# Reading an antibody interface on ScpB

The target is ScpB from Desulfurobacteriaceae, a subunit of the SMC-Scp complex. All structures and outcomes here come from computer prediction, and real binding may differ.

Target sequence: MSSVKRAVEAAVFLSQEPVSEKVLSERLGFDIEEVKKSLEELLKEYSGRGIVLKKVAGGYRFFTAPDLSDTLRSFVEDRPVKLSRHLLEVLAIIAYHQPITKKDIARIRGQNPDGAIKSLLEKGLIEVAGRANTPGRPKLYRTTDAFLYHFGLNSIKELPEISLEEDLNEQS

Starting antibody Fv: VH: QVQLQQSDAELVKPGASVKISCKASGYTFTKHHMHWAKQKPEQGLEWIGYIEPEDGSTKYNEKFKGKATLTADKSSSTAYMQLNSLTSEDSAVYFCKRGYSPHWGQGTTLTVSS VL: DIQMTQSPASLSVSVGETVTITCRASENNILRLAWYQQKQGKSPQLLVYAALIRLDGVPSRFSGSGSGTQYSLKINSLQSEDFGSYYCQHSNNFLLTFGGGTRLEIK

This is the structural model for those sequences.
């Protein structure tokens, strides 16, 4: 086992947030390709254990195995559900249709999203991604890296494709 | 419109192999996974696996490893599923579907009859 | 391996009644759960994605709900065209798992 792999493993374990290949290479002083190889090996070595390595939000972190969540629930009983249905609906619409305006969120949901947008911005789960090229220049919203971490996603591409407008932009 | 057109129904003998096709149109074939599912009349839907047409990589449900082989032809925008060593348990309707989206093929009925 | 438990397996109901179909997933991921309707002889059609969001063009009498490992599809004021089979689907890193299905018959 290389000293690079041992150091990478320890650094990921020590980190409280997902740590990228670049940060590991720069902070530990190792060649980036050796860091990448070490992470690939660690992903395989930890598969099927009670603790697994995952790539989330462009970085790496250890988690407890997902299939143990019910078993471990009484051990960490005080982890409540943080998002109401209202917030989850608006968040899901943004995640699937981003970049998206408040008007289009309201159209899809059928209700005013202002309170949910404010709360999701405060929680850091969404951000302003710019402004639309339409009259009034309304804000566009998108999900953040914190969203990816919260839902255990490596990238937004892991969500199903729903938009027919994106399909129509492809050649018919 | 996105369309997935599957090959016609097949009647085959036990022990044979069959290759079911799924021709895609209305989108860029290589940008989306193609999934396959099996449905027997008295049972629900079973996921077989997917192929990523860009590089030919596949993933399979463990139950179908060795039974199903997924391939794709980028030039014809067609995905294929080959089923080997057919038995009566393979009699079912088979669907292709694009990624996690709502787009499904019309289904191909396979009947394996001794 | 994700396990999906869908209930009931079948229902006989009258037009105008309210129906609830449930699905329990072994993992908690509200964003990755979908509901499909399948009419006899047809391919499945998507009704709800992200457990909560109705696809454009789906009647408002359909609604999804749930959190954690428990999810429901509710049909208010059932119409005659609503009979058929219903499936939940969970996806995890592109791997799909279907529920066992619910056959909805008009009494």
């Amino acid at each position: 086992m290389s000293s690079v792999k041992r150091a990478v493993e320890a650094a990921v374990f020590l980190s409280q947030e997902p740590v990228s290949e670049k940060v590991l290479s720069e902070r530990l002083g190792f060649d980036i390709e050796e860091v990448k190889k070490s992470l690939e090996e660690l992903l395989k070595e930890y598969s099927g254990r009670g603790i697994v390595l995952k790539k989330v939000a462009g970085g790496y972190r250890f988690f407890t195995a997902p299939d143990l969540s019910d078993t471990l629930r009484s051990f960490v009983e005080d982890r409540p559900v943080k998002l109401s249905r209202h917030l989850l609906e608006v968040l899901a619409i943004i995640a699937y249709h981003q970049p998206i305006t408040k008007k289009d969120i309201a159209r899809i949901r059928g209700q005013n999203p202002d309170g949910a947008i404010k709360s999701l911005l405060e929680k850091g789960l969404i951000e302003v991604a710019g402004r639309a090229n339409t009259p009034g220049r309304p804000k566009l919203y998108r999900t953040t890296d914190a969203f990816l971490y919260h839902f255990g996603l490596n990238s937004i591409k892991e969500l199903p494709e729903i938009s027919l407008e994106e399909d129509l932009n492809e050649q018919s | 419109q996105v369309q997935l057109q599957q090959s016609d129904a097949e009647l085959v003998k036990p022990g044979a192999s069959v290759k079911i096709s799924c021709k895609a149109s209305g989108y860029t074939f290589t940008k989306h996974h193609m999934h396959w599912a099996k449905q027997k009349p008295e049972q629900g839907l079973e996921w077989i696996g997917y192929i990523e047409p860009e590089d030919g990589s596949t993933k399979y449900n463990e139950k179908f490893k060795g039974k199903a082989t997924l391939t794709a032809d980028k030039s014809s925008s067609t995905a294929y599923m080959q089923l080997n060593s057919l038995t009566s348990e393979d009699s079912a309707v088979y669907f292709c579907k694009r990624g996690y989206s709502p787009h499904w093929g019309q289904g191909t009925t396979l009947t394996v009859s001794s | 391996d994700i396990q999906m438990t869908q209930s009931p397996a079948s229902l006989s109901v009258s037009v105008g009644e309210t129906v609830t179909i449930t699905c329990r997933a072994s993992e908690n991921n509200i964003l990755r759960l979908a509901w499909y309707q399948q009419k006899q002889g047809k391919s499945p059609q998507l009704l709800v994605y992200a457990a909560l969001i109705r696809l454009d063009g789906v009647p408002s009498r359909f609604s999804g709900s749930g959190s954690g490992t428990q999810y429901s599809l509710k049909i208010n004021s059932l119409q005659s065209e609503d009979f058929g089979s219903y499936y939940c689907q969970h996806s995890n890193n592109f791997l799909l798992t279907f529920g066992g299905g619910t056959r909805l018959e008009i009494k």

Numbering runs sequentially along each chain. Antibody residues are marked VH or VL, and unmarked residues belong to the target.

In the starting model, VL lies against the target's helices. VL Leu31 nestles among Ala92, Phe147, Phe151 and Leu159, while VL Tyr49, Ala50, Leu52 and Ile53 cover the stretch from Leu88 to His97. VH meets the target's tail around Pro160, Glu161 and Asp167.

Each step modifies the best design so far, called the template, and is compared with it.

## Step 1

Following VH P102V, how does predicted binding compare with the template's?

Prediction: It is comparable.

VH Pro102, in CDR-H3, has no lasting target contact, and valine only grazes Ser163. Little changes at the interface, and the template stays.

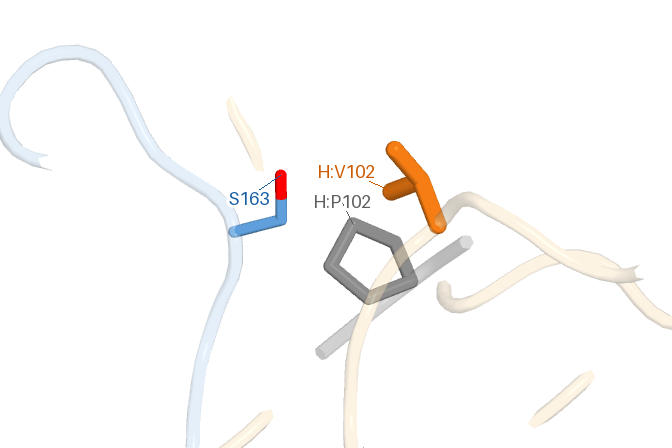
VH P102V near Ser163, with the old side chain gray, the new one orange and target residues blue, as in all close-ups. Dashes in these pictures mark polar contacts in a single prediction; some don't hold up in repeat predictions, and the text doesn't count them.

## Step 2

Would the binder be expected to bind better or worse after VL R32L?

Prediction: Better.

VL Arg32, in CDR-L1, forms a salt bridge with Glu158, whereas leucine packs against Leu159. Covering a hydrophobic side chain seems worth more here than pairing charges, which water can also satisfy. This variant becomes the template.

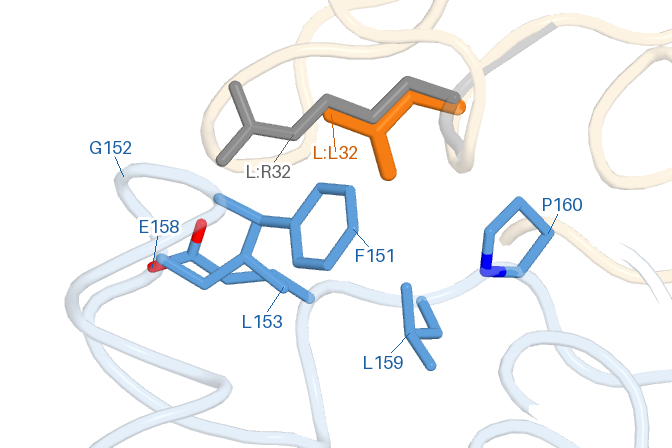
VL R32L with Phe151, Leu153, Glu158 and Leu159.

## Step 3

Is VL L31Y tolerated without loss of predicted affinity?

Prediction: No, much affinity is lost.

VL Leu31 fills the hydrophobic pocket of Ala92, Phe147, Phe151 and Leu159, and its backbone hydrogen-bonds to Tyr96. With tyrosine, no reliable complex emerges. The larger ring and its hydroxyl probably fit the pocket poorly, and leucine stays.

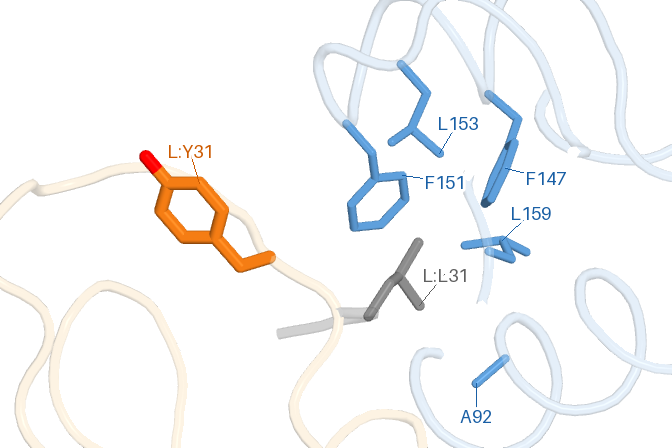
VL L31Y with Ala92, Phe147, Phe151 and Leu159.

## Step 4

Would VL S91K with VL F94Y count as affinity maturation in the model?

Prediction: No, affinity stays roughly flat.

In CDR-L3, VL Ser91 only brushes Glu158 and Pro160, while lysine hydrogen-bonds to the Glu158 backbone. VL Phe94 rests on Lys157 and Glu158, but tyrosine keeps no stable contact. VL Ile30 also gains packing against Phe151. Gains and losses may cancel, and neither substitution is kept.

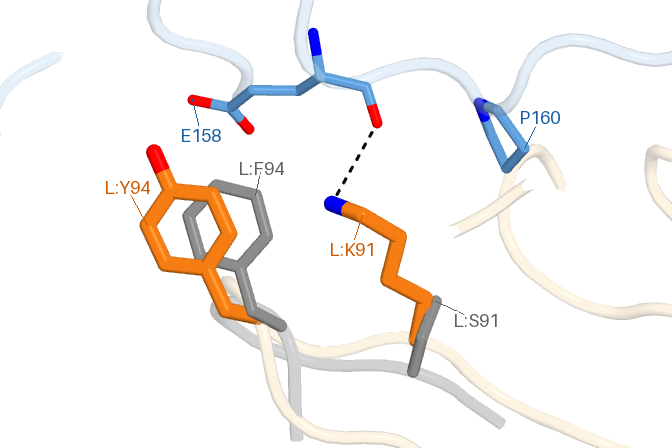
VL S91K and VL F94Y with Glu158 and Pro160.

## Step 5

How is the variant with VH H103S and VL A50Y predicted to bind?

Prediction: Far more weakly than the template.

VH His103 has no persistent target contact in this template, whereas VL Ala50, in CDR-L2, sits against Tyr96. The variant cannot be placed with confidence. Crowding by the new tyrosine is plausible, though the paired change prevents assigning blame. Both are dropped.

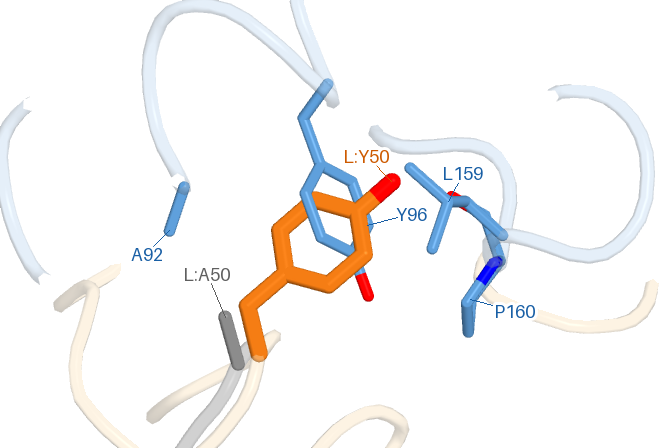
VL A50Y with Ala92, Tyr96, Leu159 and Pro160.

## Step 6

Following VH Y100D and VL L32N, how does modelled binding compare with the template's?

Prediction: It is worse.

Aspartate at VH 100 still lies against Pro160, as tyrosine does, but brings negative charge to an acidic tail. Asparagine at VL 32 trades packing on Leu159 for glancing contacts with it and its neighbors. Either could contribute, and the template stays.

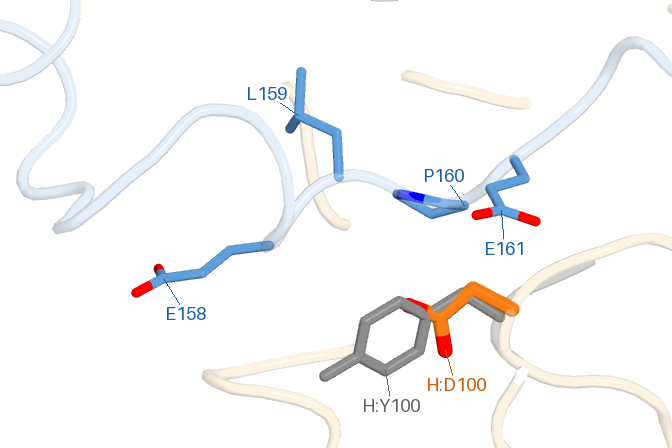
VH Y100D with Glu158, Leu159, Pro160 and Glu161.

## Step 7

Should we expect better or worse binding after VL L31E?

Prediction: Far worse.

Glutamate replaces the leucine lodged among Ala92, Phe147, Phe151 and Leu159, and the model finds no dependable pose. Burying a charge there is likely costly. Together with step 3, this suggests the pocket selects for both shape and nonpolar character. Leucine remains.

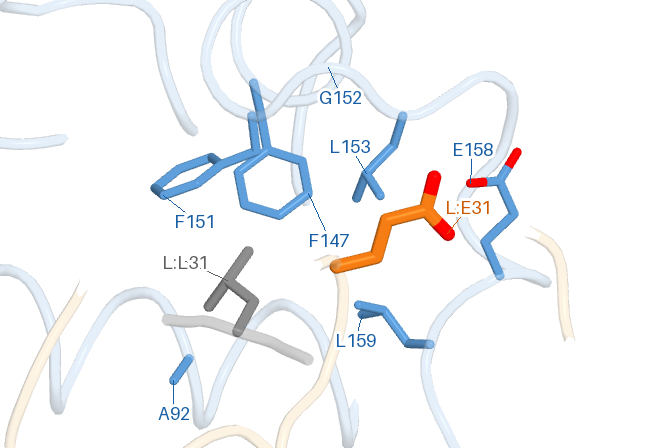
VL L31E with Ala92, Phe147, Phe151 and Leu159.

## Step 8

Does the model tolerate VL I30M with VL A50W without loss of affinity?

Prediction: No, affinity falls sharply.

In the template, VL Ile30 leans on Leu88 and VL Ala50 on Tyr96. The variant has no trustworthy placement and is discarded. As in step 5, a large ring at VL 50 accompanies a large loss, suggesting limited room, but neither step tests it alone.

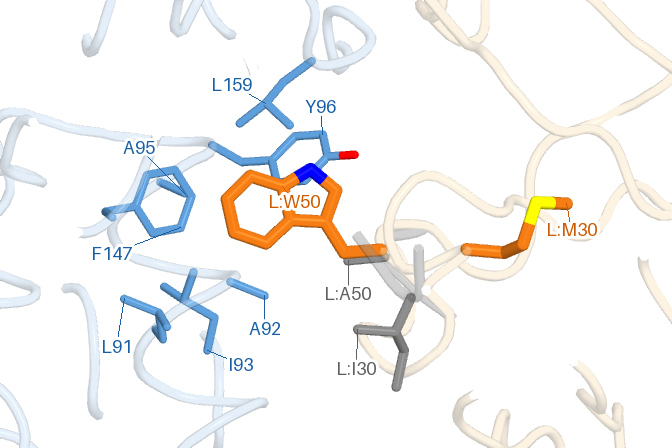
VL A50W and VL I30M with Ala92, Ile93, Tyr96 and Phe147.

## Step 9

Would VL L52W be predicted to mature affinity?

Prediction: No, it erodes affinity severely.

VL Leu52, in CDR-L2, lies against the helix at Leu88 and Glu89. Tryptophan leaves the binding arrangement uncertain, perhaps because its broad, rigid ring cannot settle there as leucine does. The template stays.

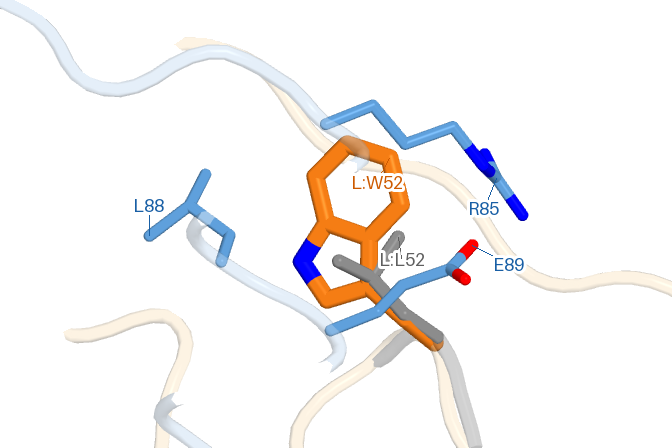
VL L52W with Arg85, Leu88 and Glu89.

## Step 10

How does the VL L52H variant bind in the model, relative to the template?

Prediction: Much more weakly.

Histidine also yields no convincing complex in place of leucine's packing on Leu88 and Glu89. It is much smaller than tryptophan, so bulk alone is an unlikely explanation. The site may prefer an aliphatic side chain to a flat ring with polar nitrogen. Leucine is retained.

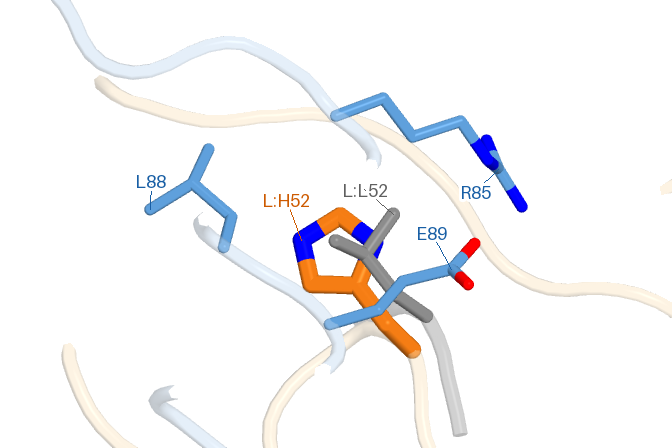
VL L52H with Arg85, Leu88 and Glu89.

## Step 11

Following VL L32N alone, how does computed binding compare with the template's?

Prediction: It is far worse.

Leucine's packing on Leu159 gives way to faint contacts with Tyr96, Leu153 and Glu158 through Pro160. As step 2 suggests, nonpolar coverage seems to matter here. The contacts do not explain why the loss is milder alongside VH Y100D in step 6. The template stays.

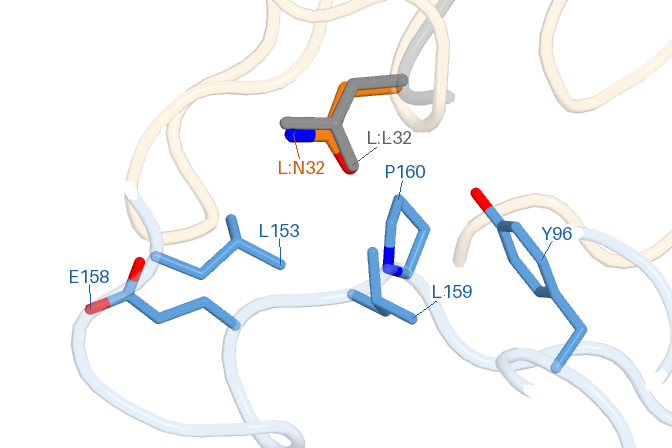
VL L32N with Tyr96, Leu153, Glu158, Leu159 and Pro160.

## Step 12

Would binding be predicted to get better or worse after VH Y100H and VH P102V?

Prediction: Better.

Histidine keeps tyrosine's contact with Pro160. VH Pro102 touches Ile162 in this template, while valine packs against Leu164. Elsewhere, VL Leu52 loses contact with Leu88. The tail may sit better against CDR-H3, but valine alone is neutral on the earlier template in step 1, so credit remains unresolved. Both substitutions enter the template.

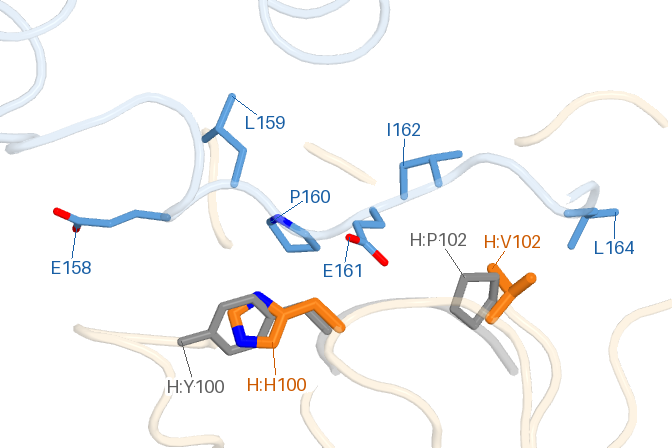
VH Y100H and VH P102V with Pro160, Ile162 and Leu164.

## Step 13

Are VL Y49F and VL L52I tolerated without loss of modelled affinity?

Prediction: No, the loss is large.

At framework position VL 49, phenylalanine preserves packing on Tyr96 and Ile162 but lacks tyrosine's hydrogen bond to His97. Isoleucine at VL 52 keeps leucine's current contacts with Arg85 and Glu89 and adds Leu88, while VL Ile30 gains Phe151. The missing hydrogen bond or isoleucine's different branching could outweigh this extra packing. Neither substitution is kept.

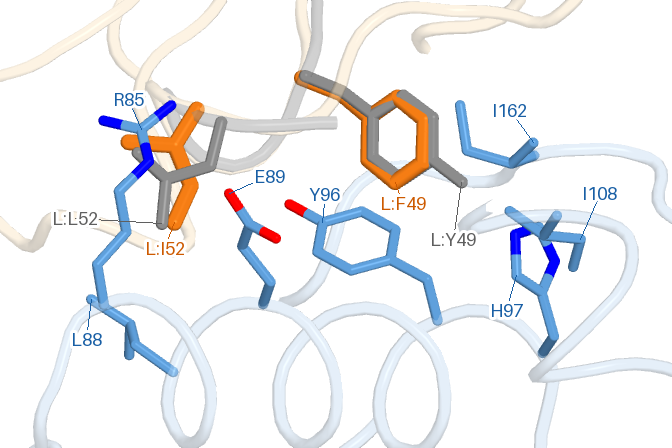
VL Y49F and VL L52I with Arg85, Leu88, Glu89, Tyr96 and His97.

## Step 14

Would VH G99R with VH H100G be considered affinity-maturing in the model?

Prediction: Yes, affinity improves.

VH Gly99 has no regular target contact. Arginine there hydrogen-bonds to the backbone of Lys157 and Leu159 and forms a salt bridge with Glu161. Glycine at VH 100 gives up histidine's packing, merely skimming Pro160 and Glu161, and VL Leu52 regains Leu88. Arginine suits this acidic loop, and glycine may give it room, though their effects are not separated. The pair joins the template.

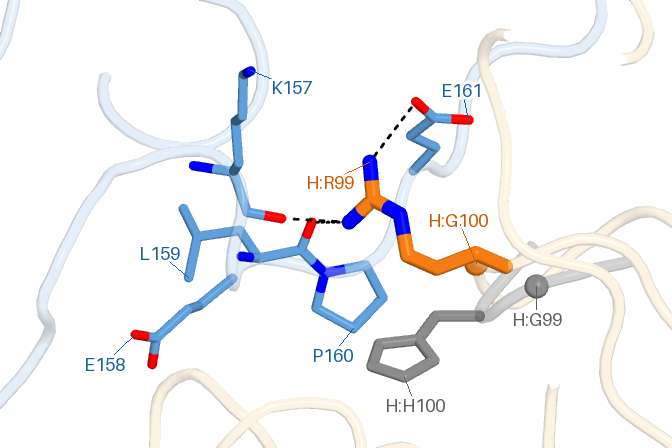
VH G99R and VH H100G with Lys157, Leu159, Pro160 and Glu161.

## Step 15

How is the variant with VL I30P and VL F94M expected to bind?

Prediction: More weakly than the template.

Proline retains isoleucine's contact with Leu88 but may constrain CDR-L1 beside the pocket. Methionine at VL 94 touches Lys157 but loses phenylalanine's contact with Glu158. Either could account for the decline, and both are set aside.

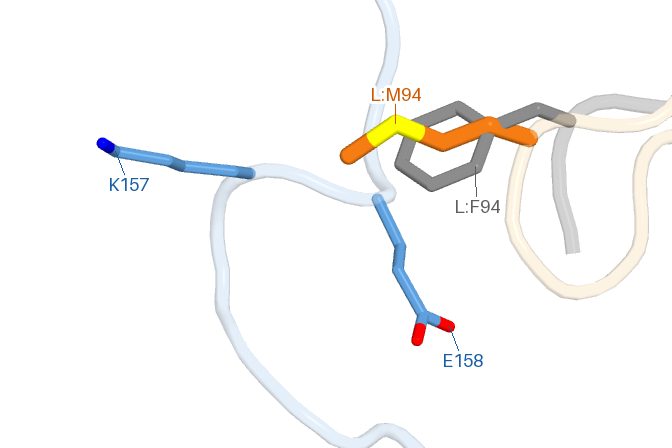
VL F94M with Lys157 and Glu158.

## Step 16

Following VL E27F and VL L95A, how does predicted binding compare with the template's?

Prediction: It is about the same.

VL Glu27, in CDR-L1, touches Pro66, while phenylalanine makes no consistent contact. VL 95, in CDR-L3, has no stable contact as leucine or alanine. Both positions appear peripheral, and the template stays.

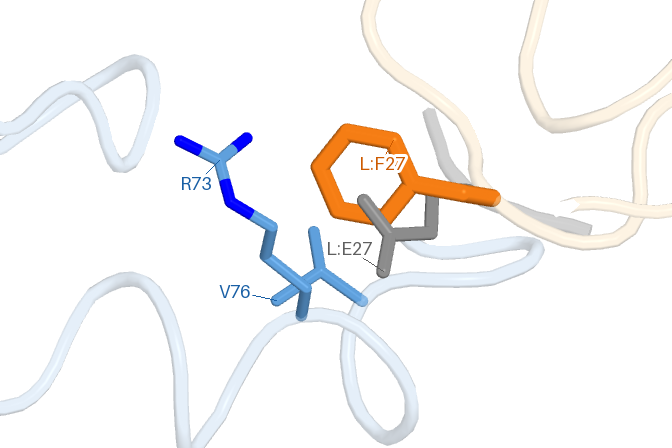
VL E27F with Arg73 and Val76.

## The final design

The best design is the template from step 14, carrying VL R32L and VH G99R, Y100G and P102V. It is predicted to bind far better than the start, with a confidently modelled interface.

Final sequence: VH: QVQLQQSDAELVKPGASVKISCKASGYTFTKHHMHWAKQKPEQGLEWIGYIEPEDGSTKYNEKFKGKATLTADKSSSTAYMQLNSLTSEDSAVYFCKRRGSVHWGQGTTLTVSS VL: DIQMTQSPASLSVSVGETVTITCRASENNILLLAWYQQKQGKSPQLLVYAALIRLDGVPSRFSGSGSGTQYSLKINSLQSEDFGSYYCQHSNNFLLTFGGGTRLEIK

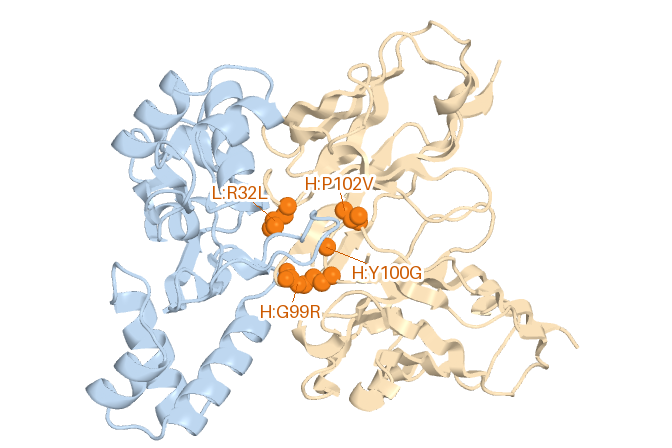
The final complex, with the target pale blue, the binder pale orange and side chains that differ from the start as orange spheres.

## What this target wants

The predictions favor a closely fitted, aliphatic VL core: leucine at VL 31 in the pocket of Ala92, Phe147 and Phe151, at VL 32 against Leu159, and at VL 52 against Leu88 and Glu89. On evidence from paired substitutions only, they also favor small VL Ala50 beside Tyr96, VL Tyr49 with its hydrogen bond to His97, and keeping VL Ile30 and VL Phe94.

Along the acidic tail, the favored combination is VH Arg99 engaging Glu161 and the nearby backbone, VH Gly100 beside it, and VH Val102 against Leu164.

The predictions argue against tyrosine or glutamate at VL 31, arginine or asparagine at VL 32, tryptophan or histidine at VL 52, and probably large rings at VL 50.